# Side-chain edits at the interface of a minibinder and a nucleotidyl transferase domain

A surface that mixes exposed hydrophobic side chains with charged ones poses a double problem: a binder must cover the nonpolar groups without stripping water from charges it cannot pair. Here that surface belongs to a polymerase nucleotidyl transferase domain-containing protein from Armatimonadota, and the binder is an 86-residue helical miniprotein. All structures and binding effects are predicted in silico, not measured.

Target sequence: MTSDSLLQRFVQEVLPVICERLQPERVILFGSRARGEARCGSDLDVIVVAQAFADVPFLQRMPMMLRLARFPRHIDYLCYTPAEFEQAIQTSTLVNAAVREGRVLYPDSEEQAKPLSAATSTQV

Starting binder: SREERVRRLRERLKRKLRRRLRRLIAAARDVFSDPATVEKNIAIIDQVHDDAVAGIETKPPPEAKDEEEIFREIVEGLERRLAEAQ

Folding the sequences together gives this model.
Amino acid sequence: MTSDSLLQRFVQEVLPVICERLQPERVILFGSRARGEARCGSDLDVIVVAQAFADVPFLQRMPMMLRLARFPRHIDYLCYTPAEFEQAIQTSTLVNAAVREGRVLYPDSEEQAKPLSAATSTQV
Amino acid sequence: SREERVRRLRERLKRKLRRRLRRLIAAARDVFSDPATVEKNIAIIDQVHDDAVAGIETKPPPEAKDEEEIFREIVEGLERRLAEAQ
């Protein structure tokens, strides 16, 4: 558990709204906070991957995200569709760094790891 | 001094703004495949960024607001201008 109280507030107060309104495939924290290098006053750097952006002009995506919920600090959203993100993984230094060093905030990997009826194939 | 505090605040605001806009330019290159569309969007981003930097240099910083609130308002205004340019 990090001691980053601003990140904790984002996860508790903003992330649920993002998930409810956009049904994103993924939300990724990146930048200095993801690396544990945040200072007082550091902003949040967040990638949101959602099909909902397919019908939203690129320069309108961040203003849309900022209107979803109030927050005491600016959040630097970078907004991709799943197709755009998959392509950017292959070519973008920024996205590659975010995937390598970032922290996936959604989906929670423990939530996705719940097997419905998984059983080991091991039998005595 | 107060003048030095204002100068340092302006430099921090500009540095944060330039970093954010570099990320936005990189994301624009990720999202658009058409070179002409990329160049058009980068030109808009650069111009809006230059105007915001000029405003930081010419406007006295609000004394009642801390650095975080000042920066948030700058970026919100900048993002509104970017959305309107599209």

Each candidate is made from, and compared with, the current lead, initially the starting binder. Target residues are labelled as such, and all others belong to the binder.

## Around target F58 and L59

The first candidate combines A28G, F32N and E79W and is predicted to leave binding about the same, so it is set aside. Positions 28 and 32, at the end of helix 1 and in the following loop, largely withdraw from target F58. In helix 3, W79 keeps target M62 and trades target P63 for L66 and H74. The large indole may offset the losses, but the effects cannot be separated.

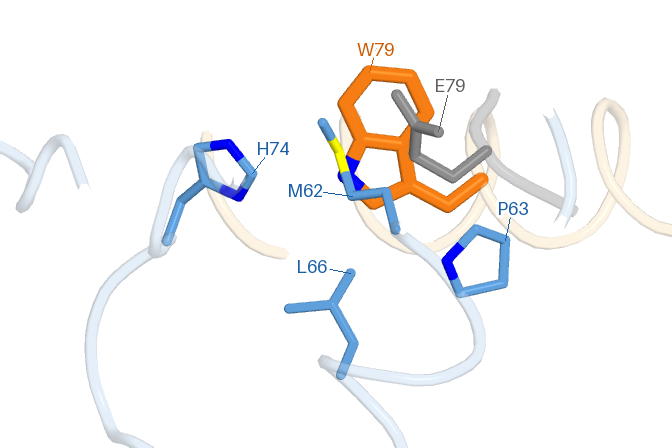
E79W beside target M62, P63, L66 and H74, with the old side chain gray, the new one orange and target residues blue. These views use one predicted model apiece and draw its polar contacts as dashes; the text follows the consensus of the predictions, so the two can differ.

V31A, in helix 1, is predicted to impair binding severely and is rejected. Valine spans target F58, Y80 and E84, whereas alanine reaches only F58. The branched side chain probably fills a space between the aromatic rings that a methyl group leaves open.

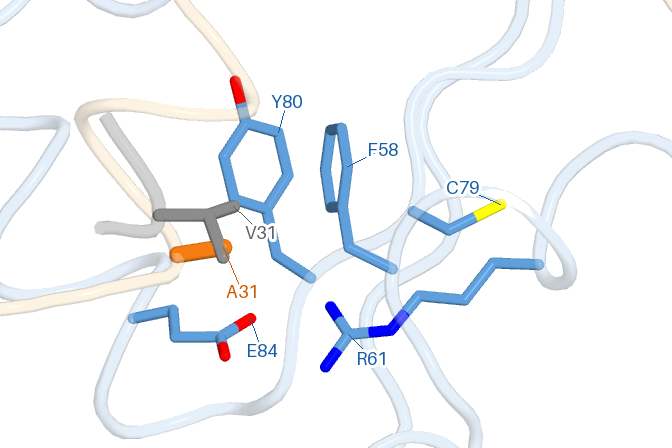
V31A with target F58, Y80 and E84.

With R72K, L82V and Q86P together, predicted binding hardly changes, and the current lead stays. In helix 3, K72 lets go of target R73 and H74, while V82 retains target L59 and adds Q60. The terminal proline gives up target P57 and L59. The lost contacts may be dispensable, or balanced by gains such as R23 meeting target L78.

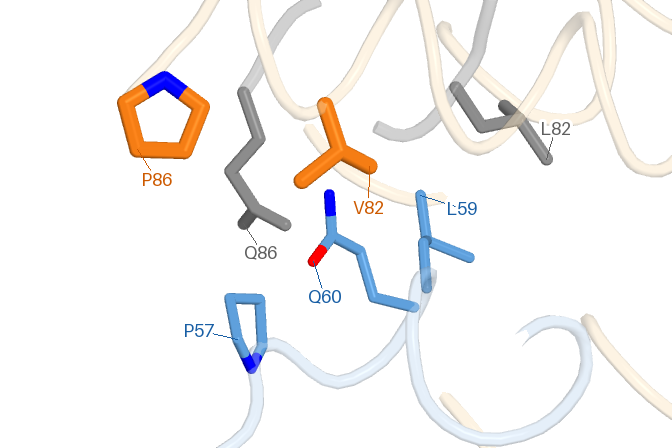
L82V and Q86P near target P57, L59 and Q60, with the old binder overlaid on the new pose.

## Helix 1 against target F58 and Y80

A27I has little predicted effect on binding and is not kept. Alanine touches target F58, and isoleucine extends to target L78 and Y80 as well. There is evidently room here, although the added contact brings no clear benefit.

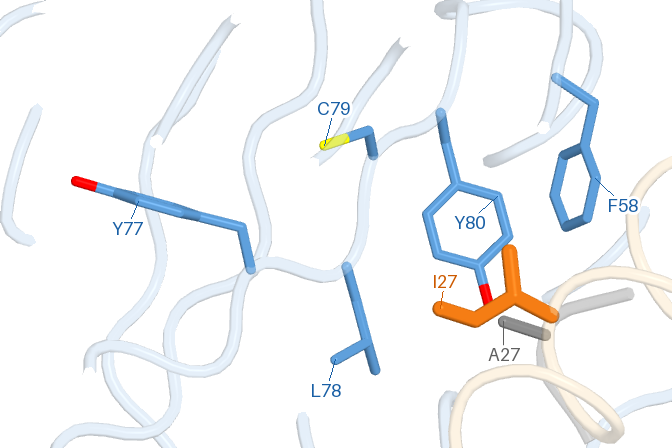
A27I with target F58, L78 and Y80.

The next candidate, A28P, is predicted to impair binding greatly and is dropped. Both residues rest against target F58, so the local contact does not explain the result. Proline lacks a backbone amide hydrogen and may distort the helix next to V31.

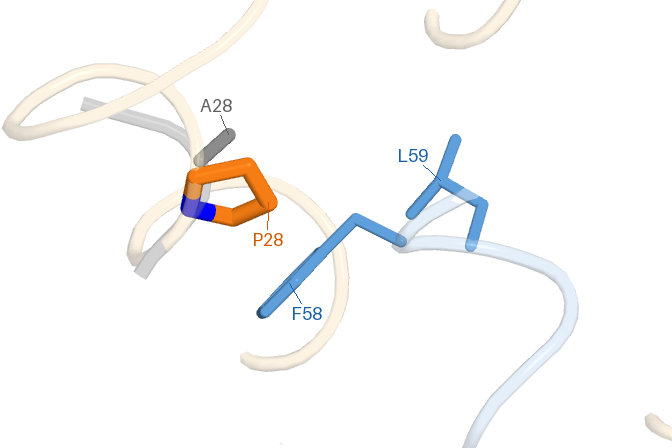
A28P near target F58 and L59.

For D30M, the prediction is sharply impaired binding, and the edit is discarded. Aspartate hydrogen-bonds to target Y80 and S92. Methionine lies against target A88, T91 and S92 but makes neither bond, suggesting that these hydroxyls need a polar partner more than a nonpolar cover.

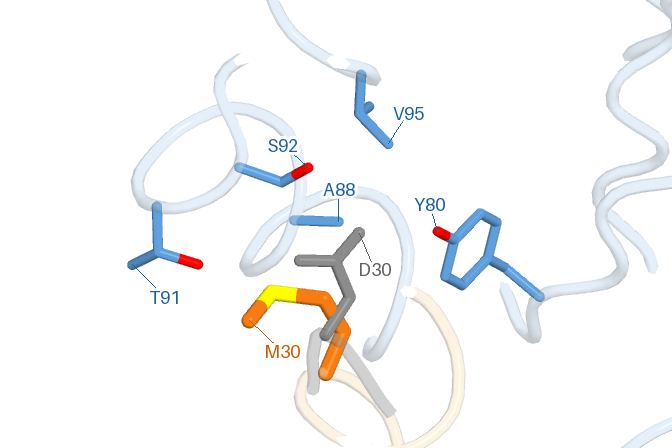
D30M among target Y80, A88, T91 and S92.

Combining R23A, A27G and D30E is predicted to impair binding severely, and this candidate is also rejected. It cannot be placed reliably on the target, so its contacts are unknown. In the current lead, R23 forms salt bridges with target D45 and D76 and leans on target F30 and L94. Losing that side chain could be costly, but glycine may also loosen the helix and glutamate may fit poorly.

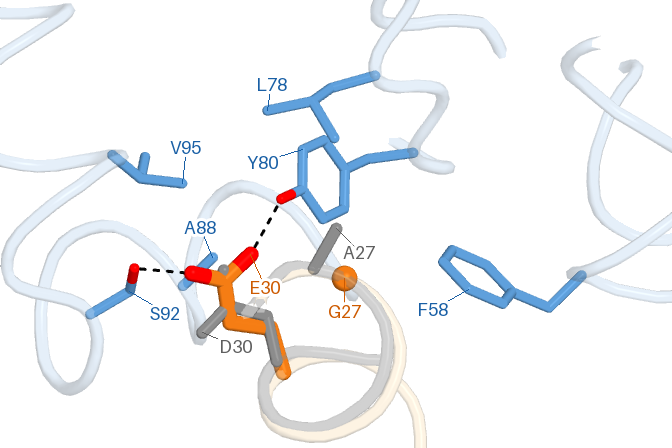
D30E and A27G with target F58, L78, Y80 and S92.

A28V is predicted to improve binding and becomes the current lead. Position 28 still contacts target F58, and A26 now reaches target L94. Valine may cover the ring more fully without proline's backbone penalty. Since glycine was tolerated in combination, this contact looks helpful rather than essential.

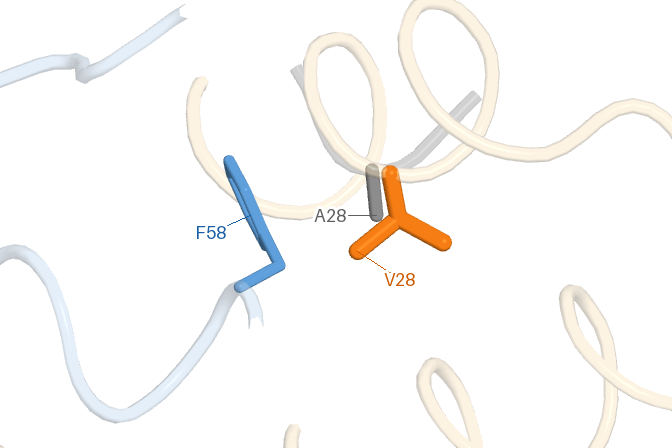
A28V against target F58.

## The end of helix 3 and the target's aspartates

Predicted binding is essentially unchanged by A83G, which is not adopted. Alanine in helix 3 touches target Q60, whereas glycine hydrogen-bonds to it through the backbone. The methyl group appears dispensable.

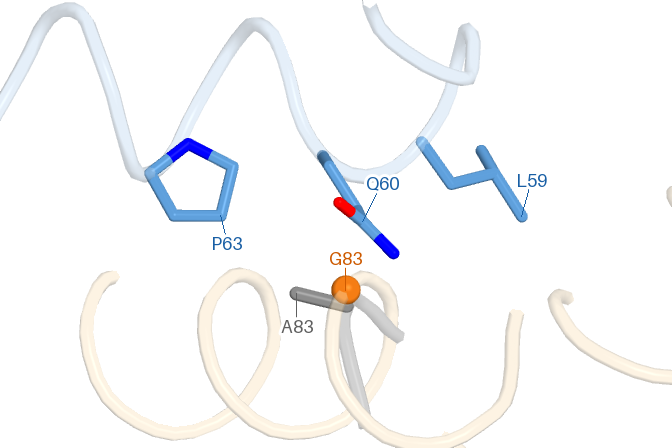
A83G near target L59, Q60 and P63.

R20K, E68L and A83K together are predicted to impair binding and are not carried forward. In helix 1, K20 keeps the salt bridge to target D76 and adds one to target D43. In helix 3, L68 exchanges target G41 for H74 while staying on R73, and K83 leaves target Q60. The binder shifts, and D30 no longer sits against target Y80. No single edit can be blamed from this candidate.

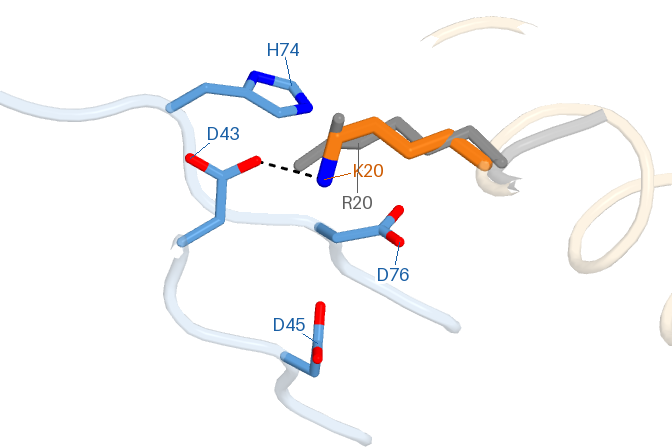
R20K with target D43, D45, H74 and D76.

Q86S makes no appreciable difference to predicted binding and is left out. Serine loses target P57, keeps L59 and hydrogen-bonds to Q60. As with the earlier proline, the terminal position seems permissive.

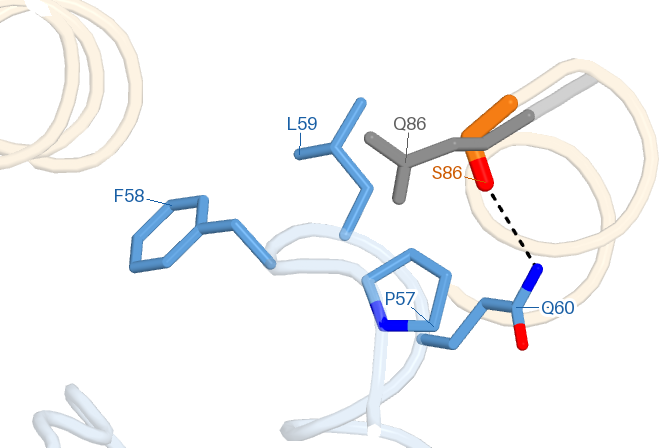
Q86S beside target P57, L59 and Q60.

On its own, R20K is predicted to impair binding, so arginine stays. Lysine preserves the salt bridge to target D76 and hydrogen-bonds to target H74, but no longer lies closely against D76. The broad guanidinium group may suit this site better than a compact amine, which could also account for part of the loss in the earlier combination.

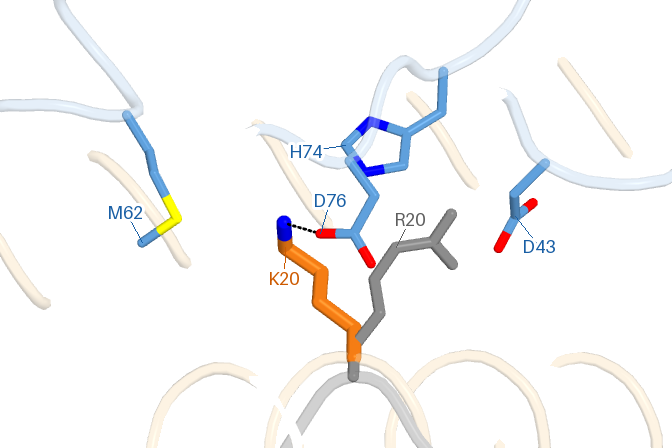
R20K with target D43, H74 and D76.

## Target M62 and the edges of the interface

L24I, in helix 1, is predicted to improve binding and gives the new current lead. Leucine only grazes target F58, M62 and L78, whereas isoleucine settles against M62. A83 also gains target P63, although R23 loses its salt bridge to target D76. Branching nearer the backbone probably gives a snugger fit to the methionine.

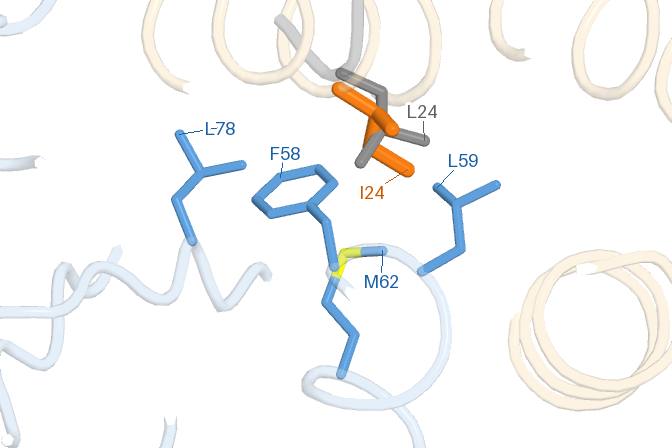
L24I among target F58, M62 and L78.

The candidate carrying F32Y, F71R and R80E is predicted to improve binding, and all three edits enter the current lead. Y32 keeps the contact with target F58 and adds a hydrogen bond to its backbone. In helix 3, F71 and R80 scarcely reached the target, but R71 pairs with target D43, and E80 pairs with target R67 while touching P63. K16, in helix 1, also gains salt bridges to target D43 and D76. Better charge matching is a plausible reason, though no edit can be credited alone.

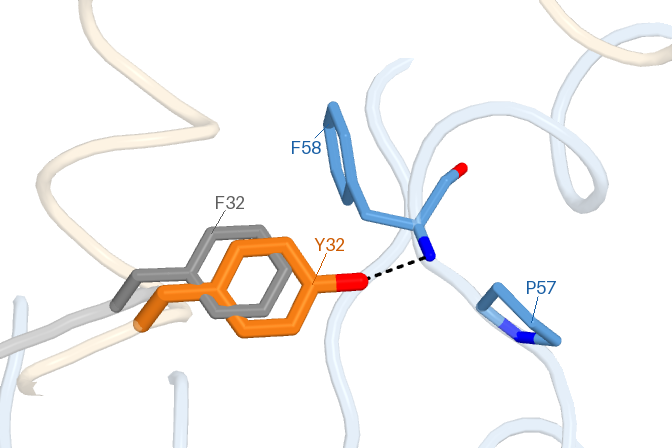
F32Y beside target P57 and F58.

A83K alone is predicted to impair binding strongly and is rejected. Alanine nestles against target Q60 and P63, while lysine finds no lasting partner. The binder shifts and K16 loses its salt bridges. Given that glycine was tolerated, a long, charged side chain probably disturbs the close approach of helix 3.

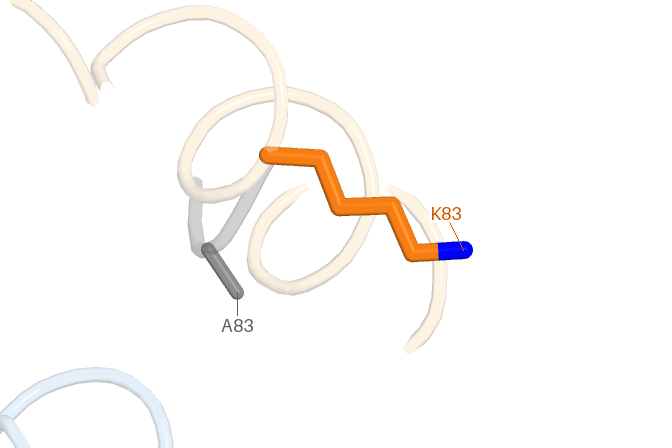
A83K with the old binder overlaid on the new pose and no target residue near enough to draw.

Binding is predicted to be much impaired by K16H, I24W and A83E, so the current lead stands. H16 has a hydrogen bond to target D43 in place of lysine's salt bridges. W24 stays on target M62 and hydrogen-bonds to target D76, while E83 loses target Q60 and pairs with R67. R20 loses its hydrogen bond to the backbone of target Y77. Lost charge or added bulk could be responsible.

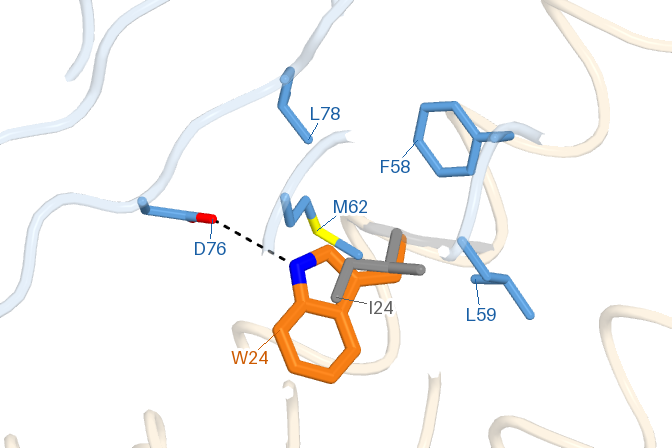
I24W with target F58, M62, D76 and L78.

K16N, D30E and E76A together are predicted to impair binding heavily and are not retained. N16 abandons target D43 and D76, and A76 in helix 3 leaves target H74. E30 preserves the hydrogen bonds to target Y80 and S92 but no longer lies against Y80. Either the lost charge pairs or glutamate's extra length might matter, and neither is tested alone.

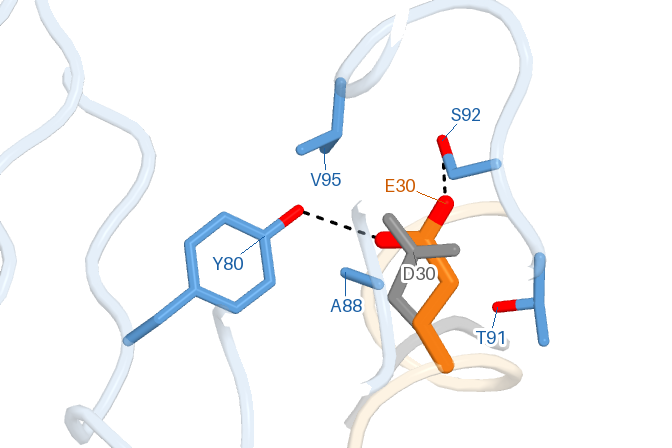
D30E with target Y80, A88 and S92.

## What the target wants

The best design carries L24I, A28V, F32Y, F71R and R80E. It has a confidently modelled interface and is predicted to bind far better than the starting binder.

Final binder: SREERVRRLRERLKRKLRRRLRRIIAAVRDVYSDPATVEKNIAIIDQVHDDAVAGIETKPPPEAKDEEEIRREIVEGLEERLAEAQ

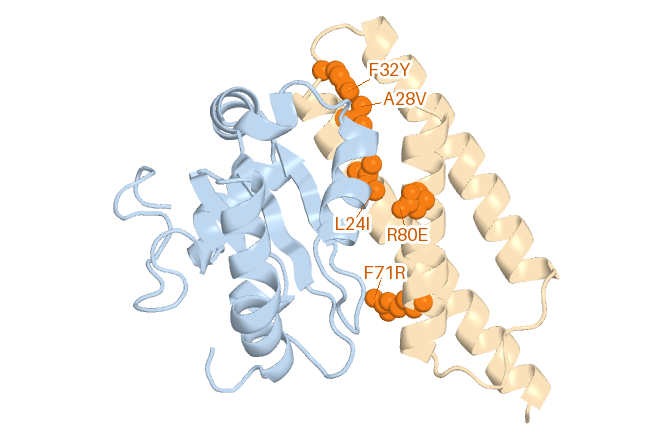
The final complex, with the target pale blue, the binder pale orange and side chains that differ from the start as orange spheres.

The predictions favor compact, branched hydrophobic residues along helix 1: valine at 28 and 31 against target F58, and isoleucine at 24 against target M62. Beside them, they favor aspartate at 30 for the hydroxyls of target Y80 and S92, and arginine over lysine at 20 for target D76. Position 83 is best kept small.

Supported only by combined edits are positive charges at 16, 23 and 71 facing the target's aspartates, glutamate at 80 facing target R67, and tyrosine at 32. Positions 27 and 86 appear to allow some variation. The predictions argue against shrinking V31, putting proline at 28, replacing D30 with a nonpolar residue or placing lysine at 83.